The target is a DUF7768 domain-containing protein.

Target sequence: MHPAEALFDTKPLVFTAHAAESAYLRERICAFVLGEGAVPVNPFMSLGYFLYGLAEKDLIRSANNNLVMRCDELWVFGERSDGVDVEVSFAQNSGIPIRWFEMDHYGEAITERAEPRSQPTSPLRPEI

Starting nanobody, numbered sequentially: QVQLQESGGGLVQPGGSLRLSCIASGRTFYLRIAGWFRQVPGKERTFVSGILWRLGETYYVNSVKGRFTISRDRAKNTVYLQMNSLKPEDTAVYYCAAKLSRDDRVYWGQGTQVTVSS

This is the structural model for those sequences.
């Protein structure tokens, strides 16, 4: 079958955003996404730990952004972090739908939730 | 859930042109793929062309490359098929098809007849 003729057989491609502290759960997160009928793209599987310095950081960041851009959705797992928030902002600006999930410490209970409230910005001006 | 409505079919002479349109409507949905299939009586529905909705990458079966052009207007949730240099073998019912980002189903329009008379 020519690849063009299989286009409608494809599943959604999903970028799995999570804090670096949750990278130990990346396989469970990817298994969850597969069970939901989508194809996971996990940055710690493909470009983990900046390839331990084998490539320039700016090139790795650009590759990661390219992966997010190519995905059909962004799924956020666990707590937001600075890195996750970059990916969230990029997805919002690119019209990529975002879904939010909470998970336990073992990644055995992953459940969809509403978007968590944004981290409070530190008040730079006291309310007087 | 999404509903698809095609338009623009008709009768045309060989070498002529037609432009098909398909409007997607419904409550809150995110298109992932849109495209066109065609069916000749007694045969199965076959792929003609498709487009990745957000990024705009296009796909064609070899028999229509260079003659057909798929495009979309994201603001109008509309996909188009510009069909040039039409041949009698292009005669078929053309169906709009879509897949959403949150659903594995293929949604179908009701079809529009294209007849290329020789």
């Amino acid at each position: 079958m020519h690849p063009a003729e299989a286009l409608f057989d494809t599943k959604p491609l999903v970028f799995t955003a999570h804090a670096a502290e949750s990278a130990y759960l990346r396989e469970r997160i990817c298994a969850f996404v597969l069970g939901e009928g989508a194809v996971p793209v996990n940055p710690f599987m493909s470009l983990g730990y900046f390839l331990y310095g084998l490539a320039e950081k700016d090139l790795i960041r650009s590759a990661n952004n390219n992966l997010v851009m190519r995905c059909d959705e962004l799924w956020v797992f666990g707590e937001r972090s600075d890195g996750v928030d970059v990916e969230v902002s990029f997805a919002q600006n690119s019209g990529i739908p975002i879904r939010w999930f909470e998970m336990d410490h073992y990644g055995e209970a992953i459940t969809e939730r509403a978007e968590p409230r944004s981290q409070p910005t530190s008040p730079l001006r006291p309310e007087i | 859930q999404v509903q698809l409505q095609e338009s623009g079919g008709g009768l045309v002479q060989p070498g002529g042109s037609l432009r098909l349109s398909c409007i997607a409507s419904g409550r809150t949905f995110y298109l992932r793929i849109a495209g066109w299939f065609r069916q000749v009586p007694g045969k199965e529905r076959t792929f003609v062309s498709g487009i990745l909705w957000r990024l705009g990458e296009t796909y064609y079966v070899n028999s229509v490359k260079g003659r057909f052009t798929i495009s979309r207007d994201r603001a109008k949730n509309t996909v188009y098929l510009q069909m040039n240099s039409l041949k009698p073998e292009d005669t078929a019912v053309y169906y709009c098809a879509a897949k959403l980002s949150r659903d594995d189903r293929v949604y179908w329009g009701q079809g529009t007849q294209v007849t290329v008379s020789s």

All structures and binding effects here are computational predictions that experiments would have to confirm.

What happens when the binder takes A34F in CDR1, L52Y in CDR2 and V106Q in CDR3? The variant scores far below the starting design. Originally, L52 packs against target L7 and V106 against target F8, which A34 only grazes. Larger rings and a polar glutamine may suit this hydrophobic patch poorly, but no reliable pose emerges to show it.

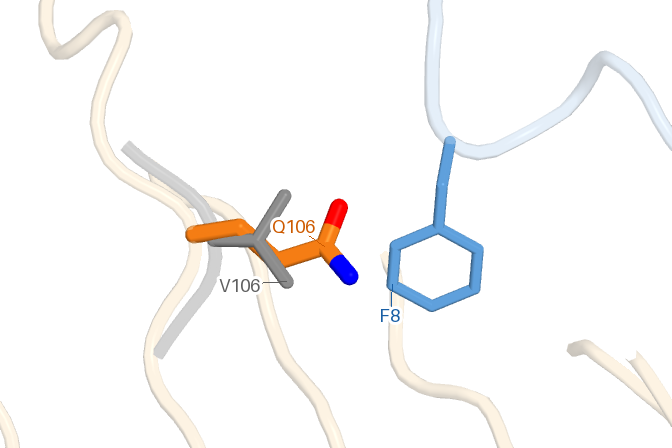
V106Q beside target F8, overlaid on the earlier pose, with the old side chain gray, the new one orange and the target blue. Here and below, any dashes link polar atoms that lie close in one sampled model; a bond that most other predictions lack is treated as absent in the text.

How do Y30A, R32K and I33V, all in CDR1, fare together? They are expected to hurt greatly, and the binder can no longer be placed with confidence. Y30 normally rests on target P97, R32 hydrogen-bonds to target T10, and I33 covers target L7 and F8. Each replacement is smaller and may fall short of its partners.

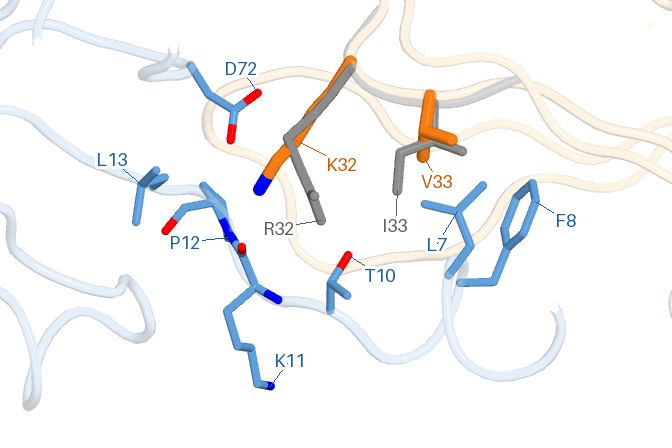
R32K and I33V on the earlier pose, near target L7, F8, T10 and D72.

What about A34V in CDR1 with D104P and V106T in CDR3? This set is predicted to destabilize the complex severely, leaving its geometry uncertain. Proline cannot keep D104's salt bridge to target K11, and threonine adds a hydroxyl where V106 meets target F8. This variant alone cannot apportion the loss.

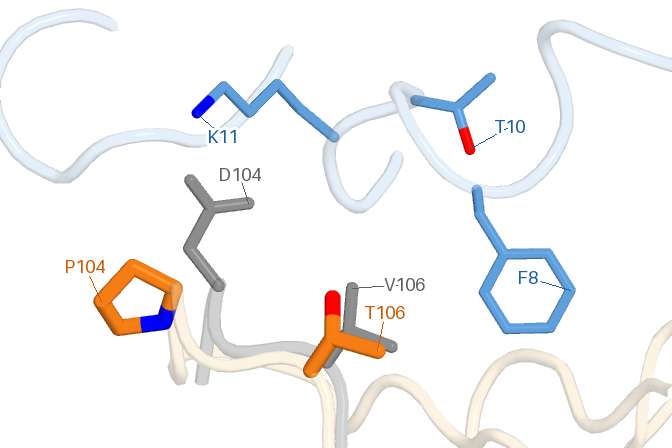
D104P and V106T on the earlier pose, with target F8, T10 and K11.

What does R32V do by itself? It scores far below the starting design and yields no dependable pose. This CDR1 arginine hydrogen-bonds to the backbone and side chain of target T10 while lying against target K11, P12 and D72. Valine has neither the reach nor the side-chain donors, which probably explains the drop.

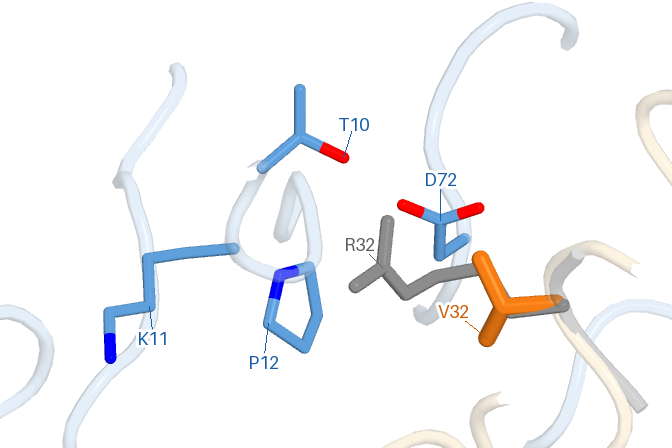
R32V on the earlier pose, with target T10, K11, P12 and D72.

How does the design respond to Y59N in CDR2? The substitution is expected to hurt badly. The tyrosine lies across target A4 and L7, nonpolar residues on a helix. Small, polar asparagine is unlikely to replace that broad surface, though the variant's pose is too uncertain to say.

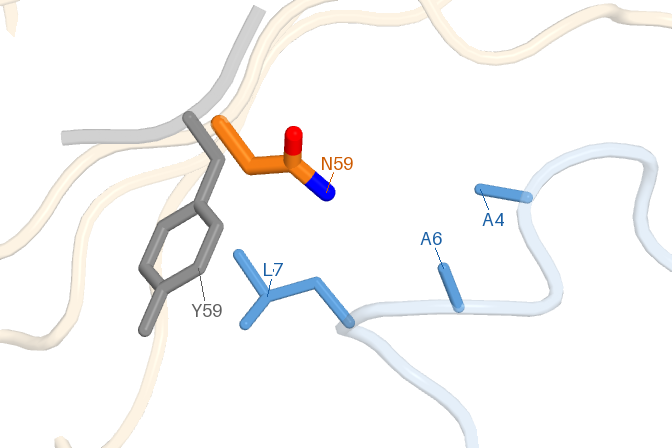
Y59N with target A4, A6 and L7.

What is the effect of A34V alone? It is predicted to stabilize the complex greatly and becomes the running best. Like alanine, valine only brushes target F8. Elsewhere, binder F29 gains packing against target G95 and P97, and binder N62 a hydrogen bond to target H2, while binder R32 leaves target K11. Valine may act indirectly by adjusting how CDR1 sits. The earlier loss with A34V therefore likely came from D104P, V106T or the combination.

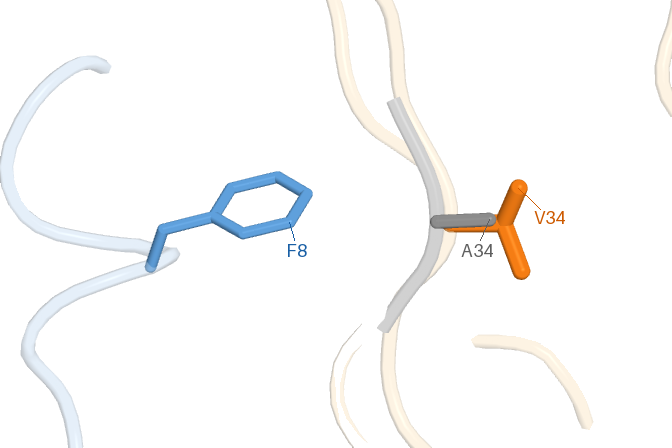
A34V beside target F8.

With V34 carried forward, what do L100T, R105G and V106I in CDR3 do? The variant scores above the running best and replaces it, so these substitutions are kept too. I106 packs against target F8 as valine did, while positions 100 and 105 have no lasting target contact before or after. Binder R32 regains target K11, although binder N62 loses packing with target H2 and binder R102 loses a hydrogen bond to the backbone of target I98. Isoleucine may cover F8 more fully, but its share is not isolated.

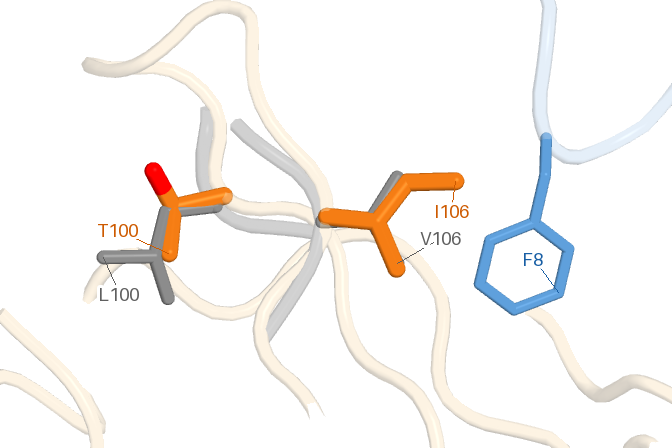
V106I and L100T, shown with target F8.

What follows from F29T in CDR1 plus R54M and L55E in CDR2? They are expected to hurt substantially, and no trustworthy pose remains. The ring against target G95 and P97 is removed, and methionine cannot reproduce R54's hydrogen bonds to the backbone of target M69 and C71. Glutamate could in principle pair with target R70, where L55 packs, but any benefit appears outweighed.

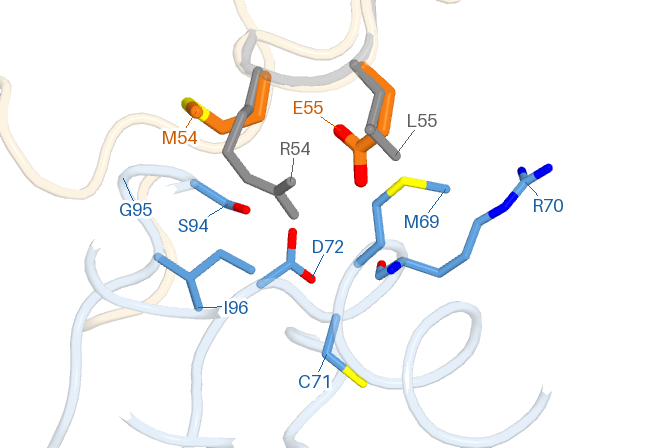
R54M and L55E on the earlier pose, near target M69, R70, C71 and I96.

Where does Y30N in CDR1 land? It scores below the running best. Tyrosine packs against target P97, whereas asparagine merely skims target E73, and the binder's neighboring F29 loses target G95 and P97. The tyrosine ring seems to support this stretch of loop as well as making its own contact.

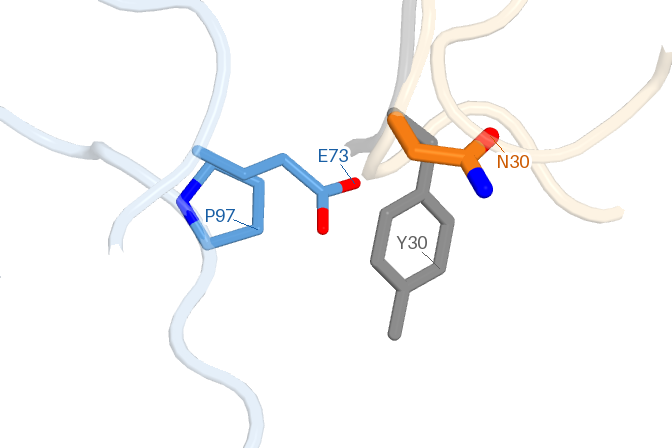
Y30N with target E73 and P97.

How do G35S in CDR1 and G50Y and Y59T in CDR2 affect the complex? They are predicted to destabilize it sharply, with no clear binding arrangement. G35 and G50 sit at the edge of contact with target F8 and L7, respectively, and may have little room for side chains. Losing Y59's ring against target A4 and L7 is another likely cost, given Y59N.

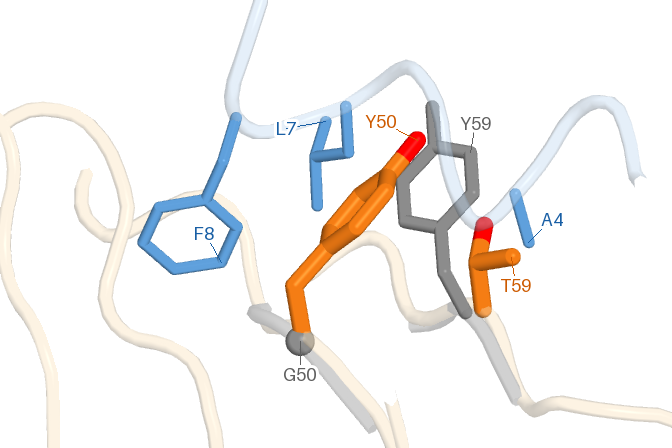
Y59T and G50Y on the earlier pose, with target A4, L7 and F8.

What comes of R102L in CDR3? It is expected to hurt. The arginine packs against target E73 and R99, forming a salt bridge with the former while sitting near the latter's positive charge. Leucine keeps only a faint touch on target R99. New hydrogen bonds link binder R32 to the target K11 backbone and the binder S101 backbone to target R99. Still, the lost salt bridge and packing apparently outweigh both these and the relief of repulsion.

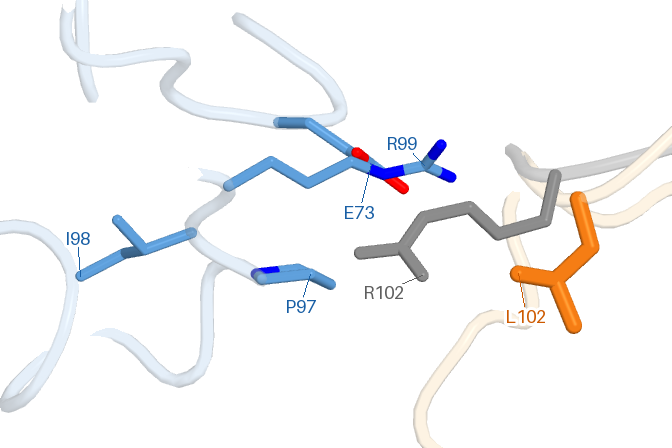
R102L with target E73, P97, I98 and R99.

What if F29I and Y30S in CDR1 accompany the CDR3 reversion I106V? The variant scores far below the running best. Valine still meets target F8, but I29 and S30 make no steady contact, abandoning target G95 and P97. Binder L55 and R102 also lose packing with target R70 and E73, respectively. Removing the aromatic rings is a plausible cause, though the reversion may contribute.

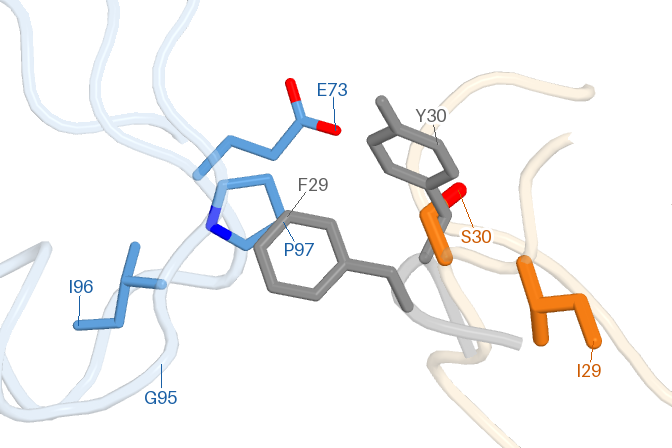
F29I and Y30S with target E73, G95, I96 and P97.

How does V34M in CDR1 compare? It scores about level with the running best, which keeps valine. Either side chain makes only glancing contact with target F8, suggesting that this position tolerates some variety among medium-sized nonpolar residues.

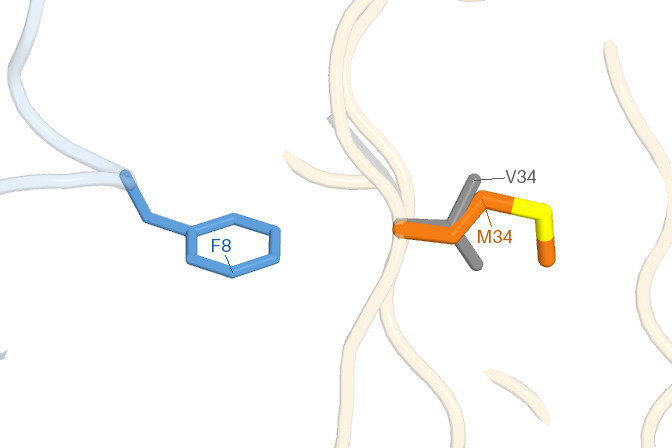
V34M beside target F8.

What results from G50V and R54K in CDR2 with T100K in CDR3? The combination is predicted to destabilize the complex strongly, and its pose is unresolved. Lysine keeps R54's charge but may not match its hydrogen bonding to the backbone of target M69 and C71. Valine may crowd the space near target L7, while T100 has no stable contact to lose.

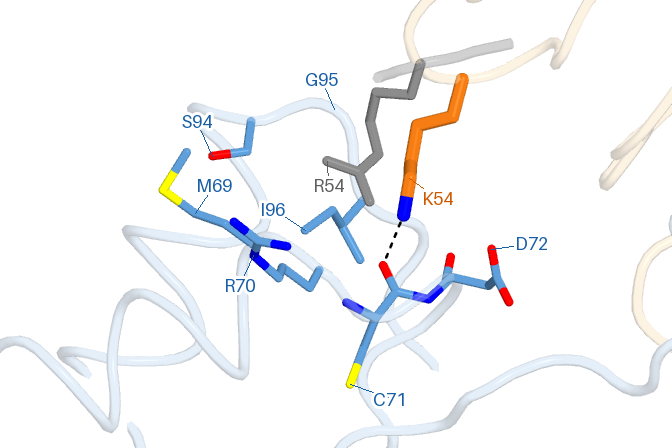
R54K with target M69, R70, C71 and I96.

How does S101N in CDR3 turn out? It scores below the running best. Asparagine retains serine's hydrogen bonding and packing with target E73 and adds a hydrogen bond to the backbone of target D72. However, it no longer packs against target P12, and binder F29 loses target G95. The smaller serine may simply fit better.

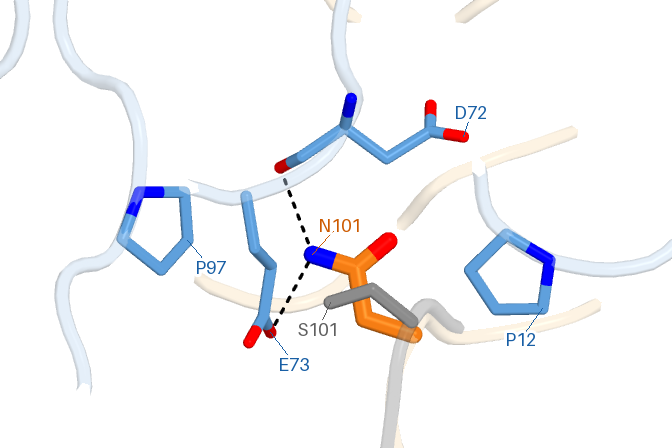
S101N with target P12, D72, E73 and P97.

What happens when V34M joins G35A in CDR1 and G50R in CDR2? Together they are expected to hurt considerably. A35 now packs against target F8, M34 loses its light touch there, and R50, like glycine, hardly meets target L7. Binder K99 gains a salt bridge to target D9, but binder R32, I33 and F47 lose packing with target K11, L7 and E5, respectively. Since V34M alone is about neutral, added bulk at one or both glycines probably shifts the interface.

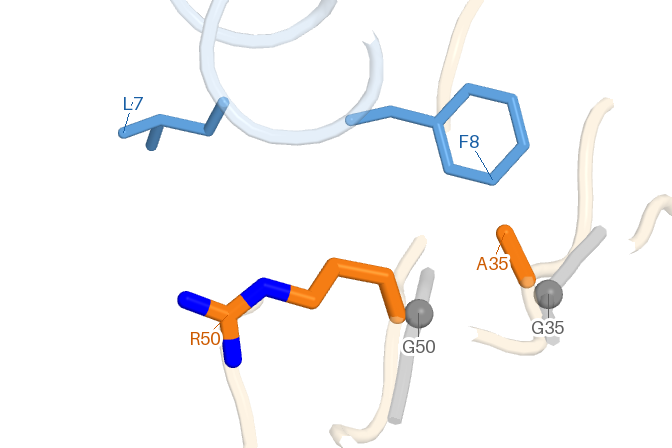
G35A and G50R with target L7 and F8.

What do I33F, I51Y and S101E, one in each CDR, do together? They score far below the running best, without a credible pose. Phenylalanine may be too bulky where I33 meets target L7 and F8, and tyrosine enlarges a position that scarcely reaches target L7. Glutamate could repel target E73, the serine's hydrogen-bond partner.

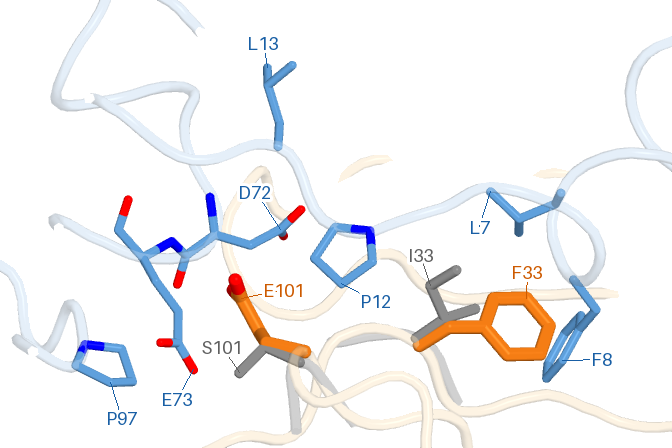
I33F and S101E on the earlier pose, near target L7, F8, P12 and E73.

How does Y30W in CDR1 fare? It is predicted to destabilize the complex greatly. Tryptophan keeps the contact with target P97 and also reaches target E73, yet binder R102 stops packing against E73 and binder F29 loses target G95. The larger ring may displace its neighbors, though these changes do not fully explain so large a drop.

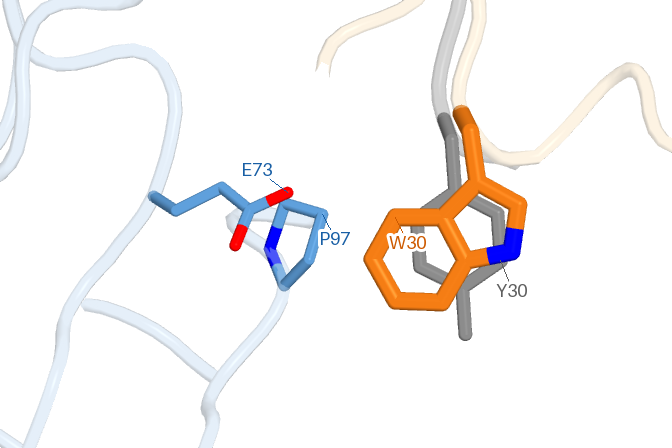
Y30W with target E73 and P97.

The best design overall carries A34V, L100T, R105G and V106I, and it scores far above the start.

Final sequence: QVQLQESGGGLVQPGGSLRLSCIASGRTFYLRIVGWFRQVPGKERTFVSGILWRLGETYYVNSVKGRFTISRDRAKNTVYLQMNSLKPEDTAVYYCAAKTSRDDGIYWGQGTQVTVSS

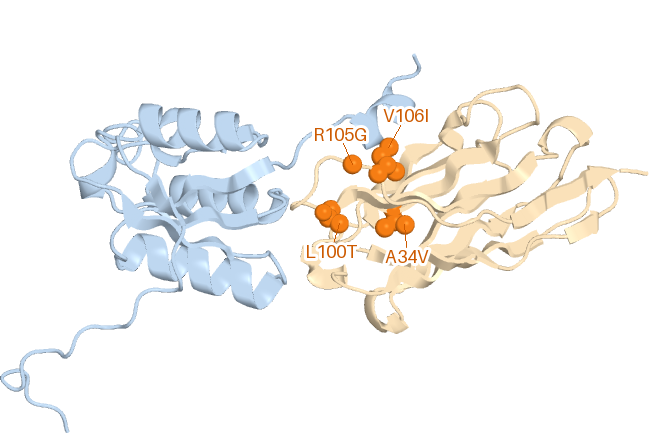
The final complex, with the target pale blue, the binder pale orange and the side chains that differ from the start as orange spheres.

The predictions favor a binder that surrounds target A4, L7 and F8 with nonpolar surface, supplied by binder I33, F37, F47, Y59, A97 and I106. They also favor binder F29 and Y30 against target P97, with tyrosine preferred over both asparagine and tryptophan. At binder position 34, valine or methionine serves well despite little direct contact.

For the polar contacts, the favored binder keeps arginine at 32 for target T10, at 54 for the backbone of target M69 and C71, and at 102 for target E73, with a small serine at 101 sharing that glutamate. The predictions argue against trading R32 or R102 for aliphatic residues and against removing the rings at 30 and 59. Replacing R54 or enlarging binder G35 and G50 also looks risky, although that evidence comes only from combined substitutions.